An arginine on one helix of this target, an NmrA family transcriptional regulator from the Terrabacteria group, stands out in a binding site otherwise rich in small and hydrophobic residues. The binder is a 68-residue miniprotein. All structures and binding outcomes here are computational estimates, and none has been measured.

Target: MENAVAGQEAVISALGPTRPPIPGMMETAARNIVAAMQKADIRRLISTTGAGVRDPQDQPKLIDHLMKGLLTLLAGEVLRDSAANVEILRASDLDWTIVRYPRLLDAPHTGKYRVGYIGKDSGSQLSRADGADFVLKELVQGKYIHQMPVVSY

Starting binder: DDDDELTYYAKEKKKKFKSKKSLLKSLRKAIEAMLKLWSKKDIGQTVIILNDKSNELTIEFYAFKKKS

This is the structural model for those sequences.
Amino acid sequence: MENAVAGQEAVISALGPTRPPIPGMMETAARNIVAAMQKADIRRLISTTGAGVRDPQDQPKLIDHLMKGLLTLLAGEVLRDSAANVEILRASDLDWTIVRYPRLLDAPHTGKYRVGYIGKDSGSQLSRADGADFVLKELVQGKYIHQMPVVSY
Amino acid sequence: DDDDELTYYAKEKKKKFKSKKSLLKSLRKAIEAMLKLWSKKDIGQTVIILNDKSNELTIEFYAFKKKS
């Protein structure tokens, strides 16, 4: 296990909207991080986004459609900026993983959470400690390269 | 023409580690800190750079906030 981390260069990035949001901030950050990583010849990226950005493997239920509709109405500019960020990362030649987190809680590490997609093995909450646990494991395991899993209880 | 609305909030010196165990422990703490900052209104981006090549085990941590 420990040797699987050896010899790795990686970037971990968390990106979220300010309040009020800065237009295009997330899209710009994606362009900048891809360019910087390519210049430095670092290929492994683990980035975060909210669960509102959809993935083709998602199986949204009625409630998920309603929640996305509400999010689009209330924060559509942020959602579009987040989607643009995701598209830039996906189009790059980096070894990216885009982790989608639900509401993050200030709660203890449990080690017991699900990795799935909207409508399939996903929920509405996760502790920050368990969020960090997932990233650390993914750096070792590389199970979700070029994927956008939802990590949640 | 400078449309960068963010500035450094926190910049820690590159940390070197003597063992992979201490690196992993510190990395876990850094990622937890990153996720705590992720929900703050003024913080736009947090970046961790991990180097675990050769005999040099290092972590860098950057956080950027909205200019006031």

In the starting model, the binder's second strand pairs with the target's backbone from Ala10 to Ala14. Its helix lays Leu27, Ile31, Met34, Leu35 and Trp38 against the neighboring surface and passes target Arg128. Each candidate alters the binder and is compared with the current lead, initially this starting design.

## Candidate 1

Would Ile43Asn/Gln45Tyr hurt binding?

Prediction: Yes, badly. Binder Gln45 hydrogen-bonds to target Ser13. Tyrosine keeps the neighboring contact with target Leu15 and reaches Ala29, but gives up that bond, a possible cause of the drop. In the binder's loop, Asn43 settles against target Thr18.

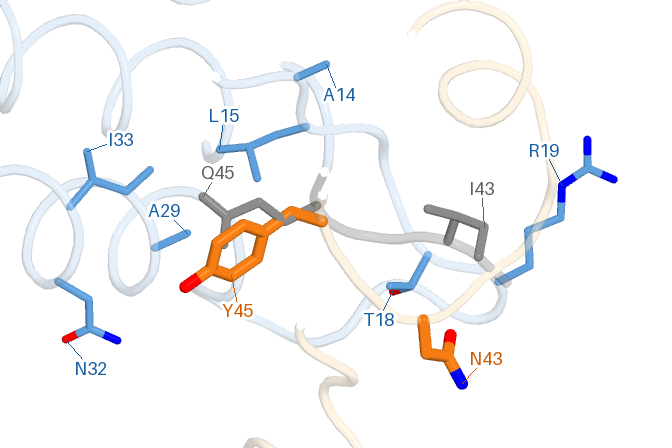
Gln45Tyr and Ile43Asn near target Leu15, Thr18 and Ala29, with old side chains gray, new ones orange and target residues blue. Throughout, dashed lines are the polar contacts of just the one model drawn; a bond that most other predictions lack is treated as absent in the text.

## Candidate 2

What does Leu27Gln/Leu35Phe/Ile49Pro do to binding?

Prediction: It becomes far weaker, and no reliable complex emerges. Binder Leu27 normally meets target Leu136, while Leu35 fits among target Tyr101, Leu104, Arg128 and Gly131. Added polarity, extra bulk or a proline in the pairing strand could each be responsible.

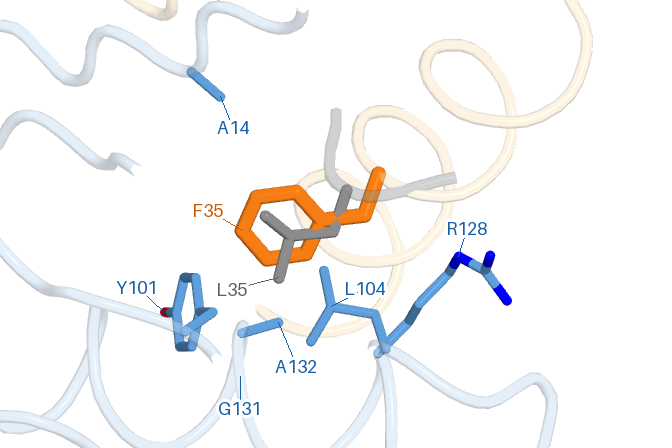
Leu35Phe among target Tyr101, Leu104, Arg128 and Gly131.

## Candidate 3

Is Arg28Lys/Lys41His a poorer binder than the current lead?

Prediction: Yes, poorer. Lys28 preserves the salt bridge to target Asp133 and adds a hydrogen bond to His109. In the binder's loop, His41 still touches target Arg19 but loses the backbone hydrogen bond, which may outweigh that gain.

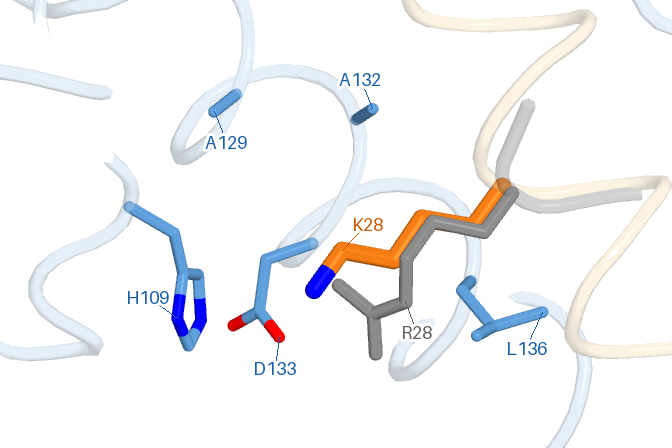
Arg28Lys beside target His109, Asp133 and Leu136.

## Candidate 4

Would a colleague be right to suspect that Asp42Glu/Lys53Leu weakens binding?

Prediction: Yes, and by a wide margin. Leucine cannot replace the salt bridge from binder Lys53 to target Glu9, and touches only Gly7. Glu42 loses the aspartate's faint contact with target Thr18. These small changes may not explain the whole drop.

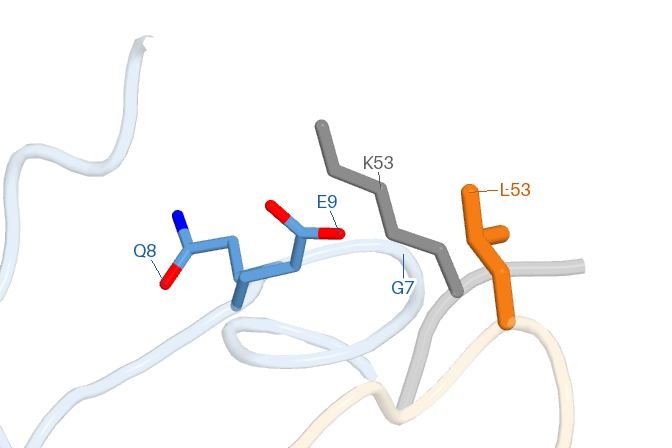
Lys53Leu near target Gly7 and Glu9.

## Candidate 5

Does Leu27Ala/Gly44Lys/Ile48Val make the binder stickier?

Prediction: No, far less sticky, with no trustworthy pose. Alanine and valine trim side chains that cover target Leu136 and Ile12. Lysine replaces a flexible glycine whose backbone bonds to target Gly16. The blame cannot be divided.

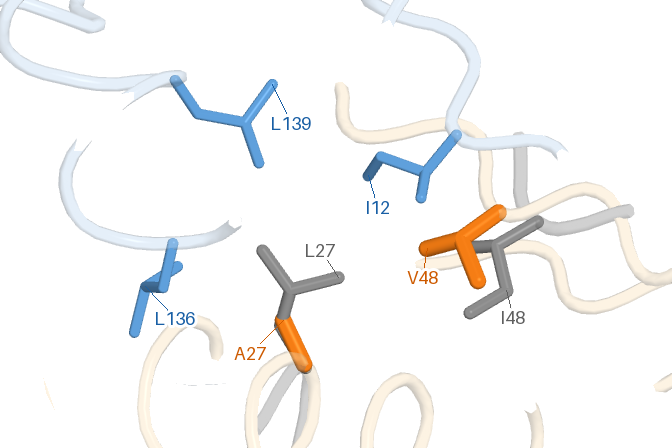
Ile48Val and Leu27Ala near target Ile12 and Leu136.

## Candidate 6

Is the target held less tightly after Glu32Ser/Lys41Val/Lys53Arg?

Prediction: Yes, much less, and the model finds no convincing arrangement. The original residues touch target Ala129, Arg19 and Glu9, respectively. Serine removes an acid near target Arg128, and branched valine may distort the binder's loop, though both explanations are guesses.

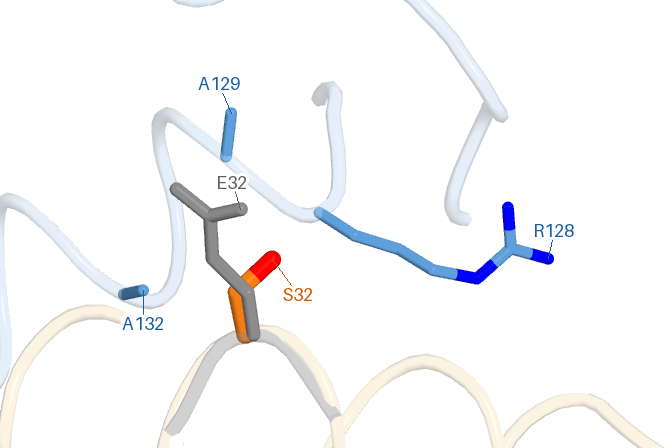
Glu32Ser beside target Arg128 and Ala129.

## Candidate 7

Would Ile31Leu/Val47Asp/Asn51Ser harm binding?

Prediction: No, there is likely no real effect. Leu31 covers the same hydrophobic patch of target Ile12, Ala132 and Val135, and also reaches Leu136. On the binder's strand, Asp47 gains a hydrogen bond to target Ser13, while Ser51 only grazes Glu9. The current lead stays.

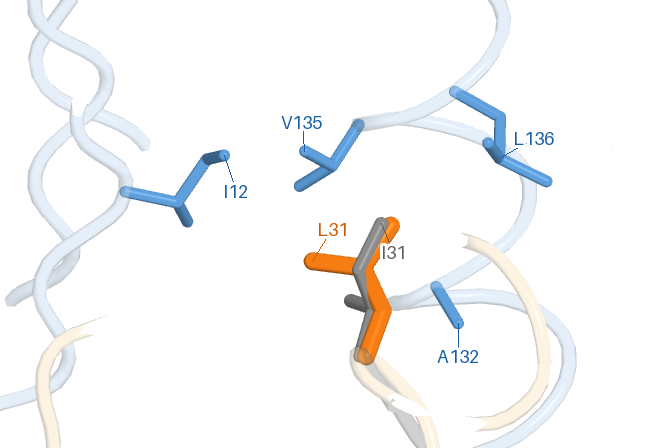
Ile31Leu against target Ile12, Ala132, Val135 and Leu136.

## Candidate 8

What follows from Leu27Ala/Lys41Tyr/Thr46Val?

Prediction: Binding weakens. Ala27 is too short to cover target Leu136, and Tyr41 loses the backbone bond to target Arg19. Val46 keeps its backbone pairing with target Ala14, although binder Met34 slips off target Ser13.

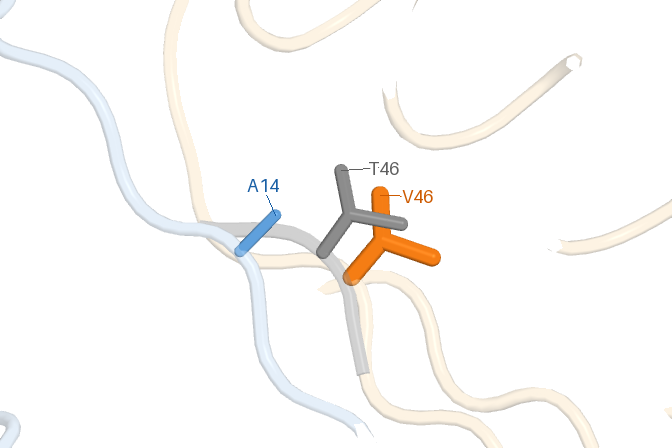
Thr46Val beside target Ala14.

## Candidate 9

Does Lys41Tyr/Lys66Ala make a poorer binder?

Prediction: Yes. Tyr41 again only brushes target Arg19. On the binder's third strand, Lys66 lies along target Thr18 and Ile22 and hydrogen-bonds to the backbone of Pro20, which alanine's side chain cannot do. Both changes loosen contact with the same target loop.

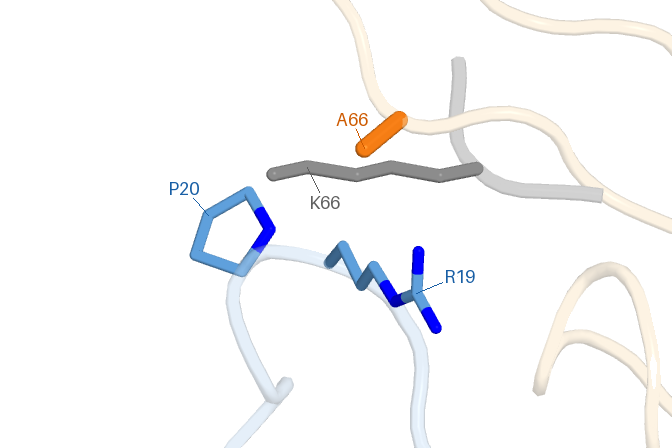
Lys66Ala near target Arg19 and Pro20, with the old binder laid onto the new pose.

## Candidate 10

Is a skeptic right that Lys20Val/Arg28Tyr/Glu32Asp binds more poorly?

Prediction: Yes, it is weaker. Tyr28 hydrogen-bonds to the backbone of target Ala129 but forfeits the salt bridge to Asp133. Asp32 forms a bridge to target Arg128, yet binder Ser39 loses its bond to that arginine. Val20 shifts contact from target Ala6 to Glu2. The new polar contacts apparently fail to repay the old.

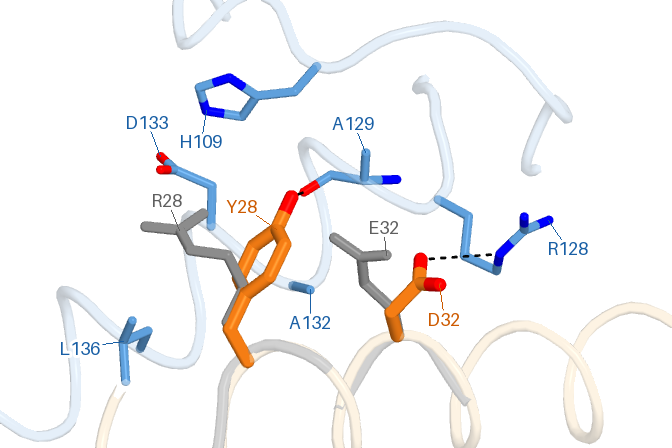
Arg28Tyr and Glu32Asp near target Arg128, Ala129 and Asp133.

## Candidate 11

Is the binder stickier with Ile48Val/Ile49Trp?

Prediction: No, less sticky. Trp49 reaches target Val11, Ala36, Met37 and Ile42, well beyond the isoleucine's light touch. Val48 keeps its backbone bond to target Ile12 but no longer nestles against it. A larger footprint evidently does not guarantee a better fit.

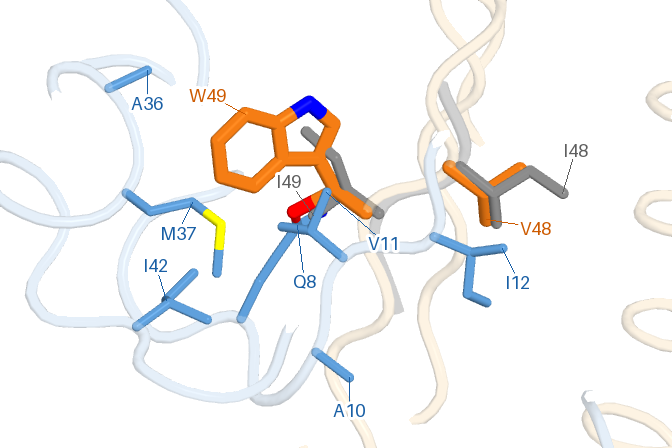
Ile49Trp and Ile48Val near target Val11, Ile12, Met37 and Ile42.

## Candidate 12

Does the grip loosen after Glu32Met/Trp38Asn/Lys66Trp?

Prediction: Yes, it loosens. Binder Trp38 fills a pocket lined by target Ala14, Leu15, Thr48, Thr49, Tyr101 and Leu104. Asparagine bonds to the backbone of target Leu15 and Gly16 but leaves much of the pocket empty, the likeliest cost. Met32 rests against target Arg128 and Ala129, while Trp66 trades the bond to target Pro20 for contact with Met25.

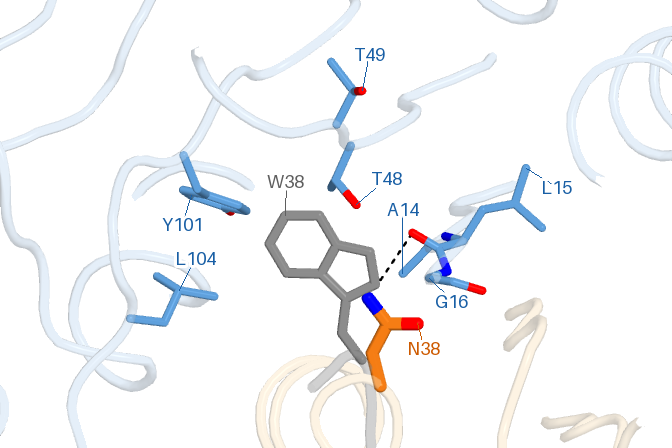
Trp38Asn among target Ala14, Leu15, Tyr101 and Leu104.

## Candidate 13

Would Thr46Val/Asn51Asp/Lys66Ala hurt binding?

Prediction: Yes, it should. Asp51 puts a negative charge beside target Glu9, and Ala66 lets go of the target loop. Val46 retains its pairing with target Ala14, but binder Met34 again loses target Ser13, hinting that the threonine helps seat the helix.

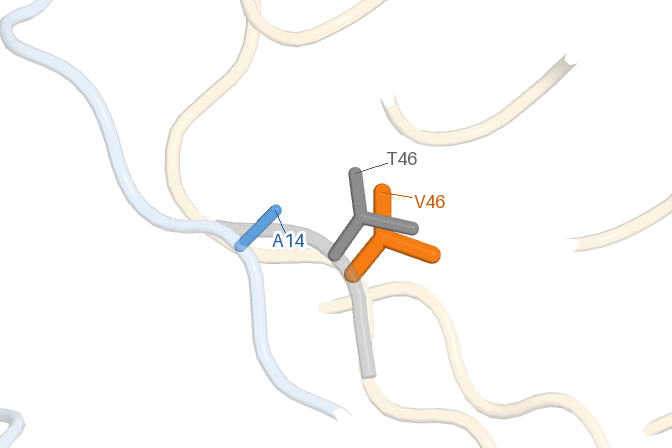
Thr46Val next to target Ala14.

## Candidate 14

What consequence does Gly44Pro/Phe64Tyr have?

Prediction: Binding becomes stronger, and this is now the current lead. Pro44 keeps the backbone bond to target Gly16 and adds contact with Thr18. On the third strand, Tyr64 meets target Met25, where phenylalanine had no lasting contact. Binder Leu6 also reaches target Thr28. Either substitution could be driving the gain.

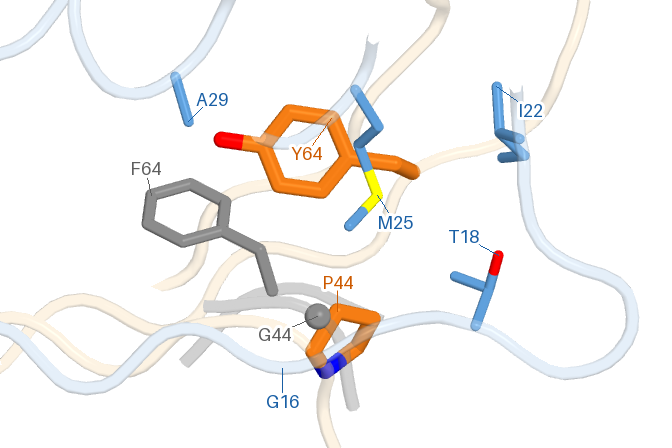
Gly44Pro and Phe64Tyr near target Gly16, Thr18 and Met25.

## Candidate 15

Is Leu6Phe/Lys20Arg/Leu50Phe poorer than the current lead?

Prediction: No, it is better, and it takes over as the current lead. On the first strand, Phe6 extends the leucine's coverage of target Met25 and Thr28 to Ile22. Phe50 stays paired with target Ala10 and swaps Val5 for Leu139, while Arg20 remains peripheral. The rings plausibly suit these hydrophobic patches, even though binder Ile48 eases off target Ile12.

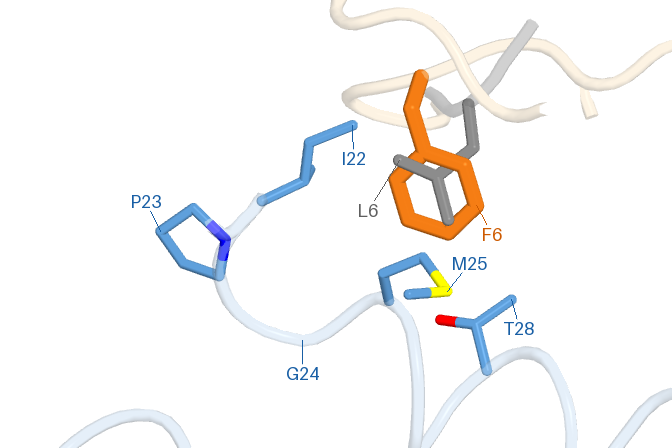
Leu6Phe against target Ile22, Met25 and Thr28.

## Candidate 16

Would a colleague be right to expect weaker binding from Phe6Leu/Pro44Gly?

Prediction: Yes, it is weaker. Leu6 touches target Ile22 but misses Met25 and Thr28. Gly44 loses both the bond to target Gly16 and the contact with Thr18. At least one of the reversed substitutions appears to matter.

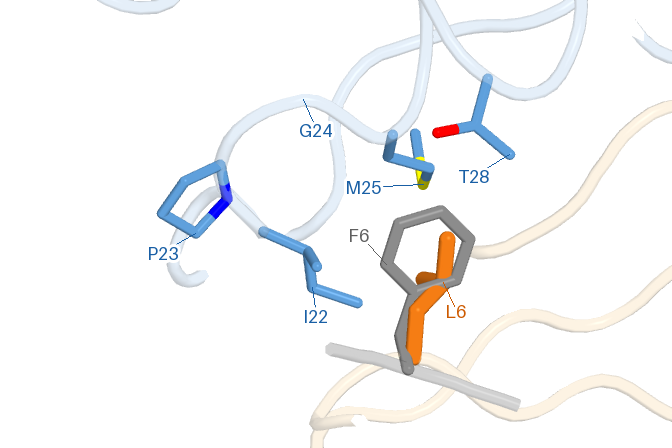
Phe6Leu near target Ile22, Met25 and Thr28.

## Candidate 17

Does Val47Glu/Tyr64Leu add stickiness?

Prediction: No, the binder is far less sticky. Glu47 presses against target Ser13 and hydrophobic Ile33 without a charge partner. Leu64 moves from target Met25 to Thr18 and Ile22, and binder Phe6 loses its whole patch. Since aspartate at 47 was tolerated in candidate 7, the disrupted aromatic pair seems the stronger suspect.

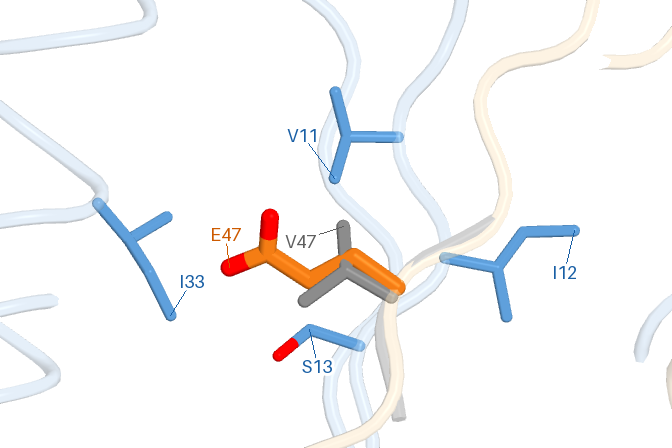
Val47Glu near target Ser13 and Ile33.

## Candidate 18

Is the target bound less tightly after Leu35Asn/Phe50Tyr/Asn51Gln?

Prediction: Yes, far less tightly. Asn35 hydrogen-bonds to target Tyr101 and Arg128 but loses Gly131, and a polar amide probably suits this snug site poorly. Tyr50 keeps the phenylalanine's contacts, while Gln51 drops the hydrogen bond that Asn51 makes to target Glu9 in the current lead.

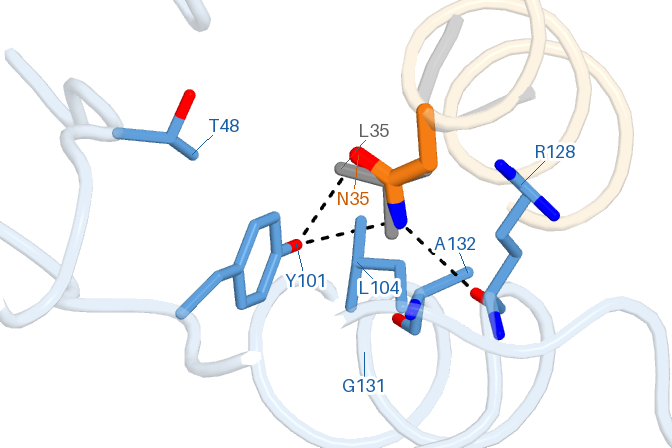
Leu35Asn among target Tyr101, Arg128 and Gly131.

## Candidate 19

Would Glu5Asn/Lys36Glu/Pro44Glu hurt binding?

Prediction: No, it should help, and it becomes the current lead. Glu36 touches target Arg128 as lysine did, but replaces a like charge with an opposite one, a plausible benefit although no salt bridge appears. Glu44 keeps the proline's contacts with target Gly16 and Thr18, and Asn5 only skims target Ile22 and Pro23. The contacts alone do not explain the gain.

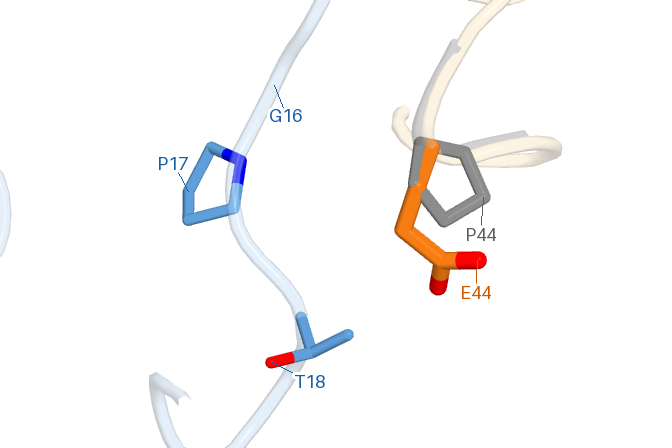
Pro44Glu beside target Gly16 and Thr18.

## What the target wants

Candidate 19 is the best design overall, predicted to bind far better than the start, with a confidently modelled interface. It carries Glu5Asn/Leu6Phe/Lys20Arg/Lys36Glu/Gly44Glu/Leu50Phe/Phe64Tyr.

Final binder: DDDDNFTYYAKEKKKKFKSRKSLLKSLRKAIEAMLELWSKKDIEQTVIIFNDKSNELTIEFYAYKKKS

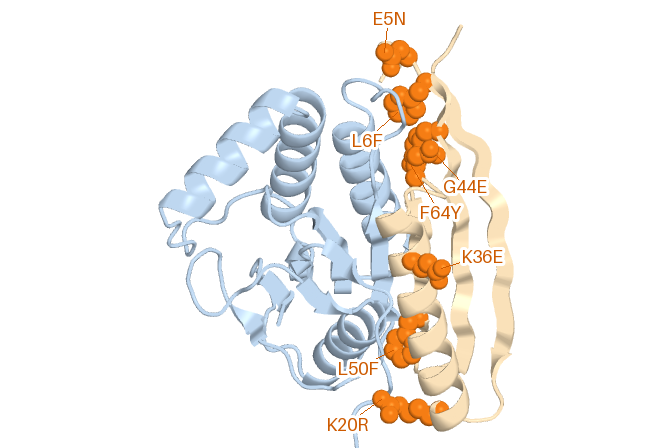
The final complex, with the target pale blue, the binder pale orange and side chains that differ from the start as orange spheres.

Because the substitutions come in groups, lessons about single positions are inferences. The predictions favor a hydrophobic helix face on the binder: Leu27 against target Leu136, isoleucine or leucine at 31, Met34, Leu35, and a large ring at 38 to fill the pocket by target Tyr101. Around it, they favor Arg28 opposite target Asp133, with Glu32, Glu36 and Ser39 near target Arg128.

They also favor unbroken backbone pairing through binder positions 46, 48 and 50, with Gln45 and Asn51 bonding to target Ser13 and Glu9. Aromatic residues suit binder positions 6 and 64, by target Met25, and position 50, by target Leu139. Proline or glutamate at 44 reaches target Thr18, and every candidate that replaces binder Lys41, Lys53 or Lys66 fares worse.

The predictions argue against shrinking the helix's hydrophobic anchors or making them polar, putting proline in the pairing strand, and placing an acid beside target Glu9. New contacts elsewhere seldom appear to make up for such changes.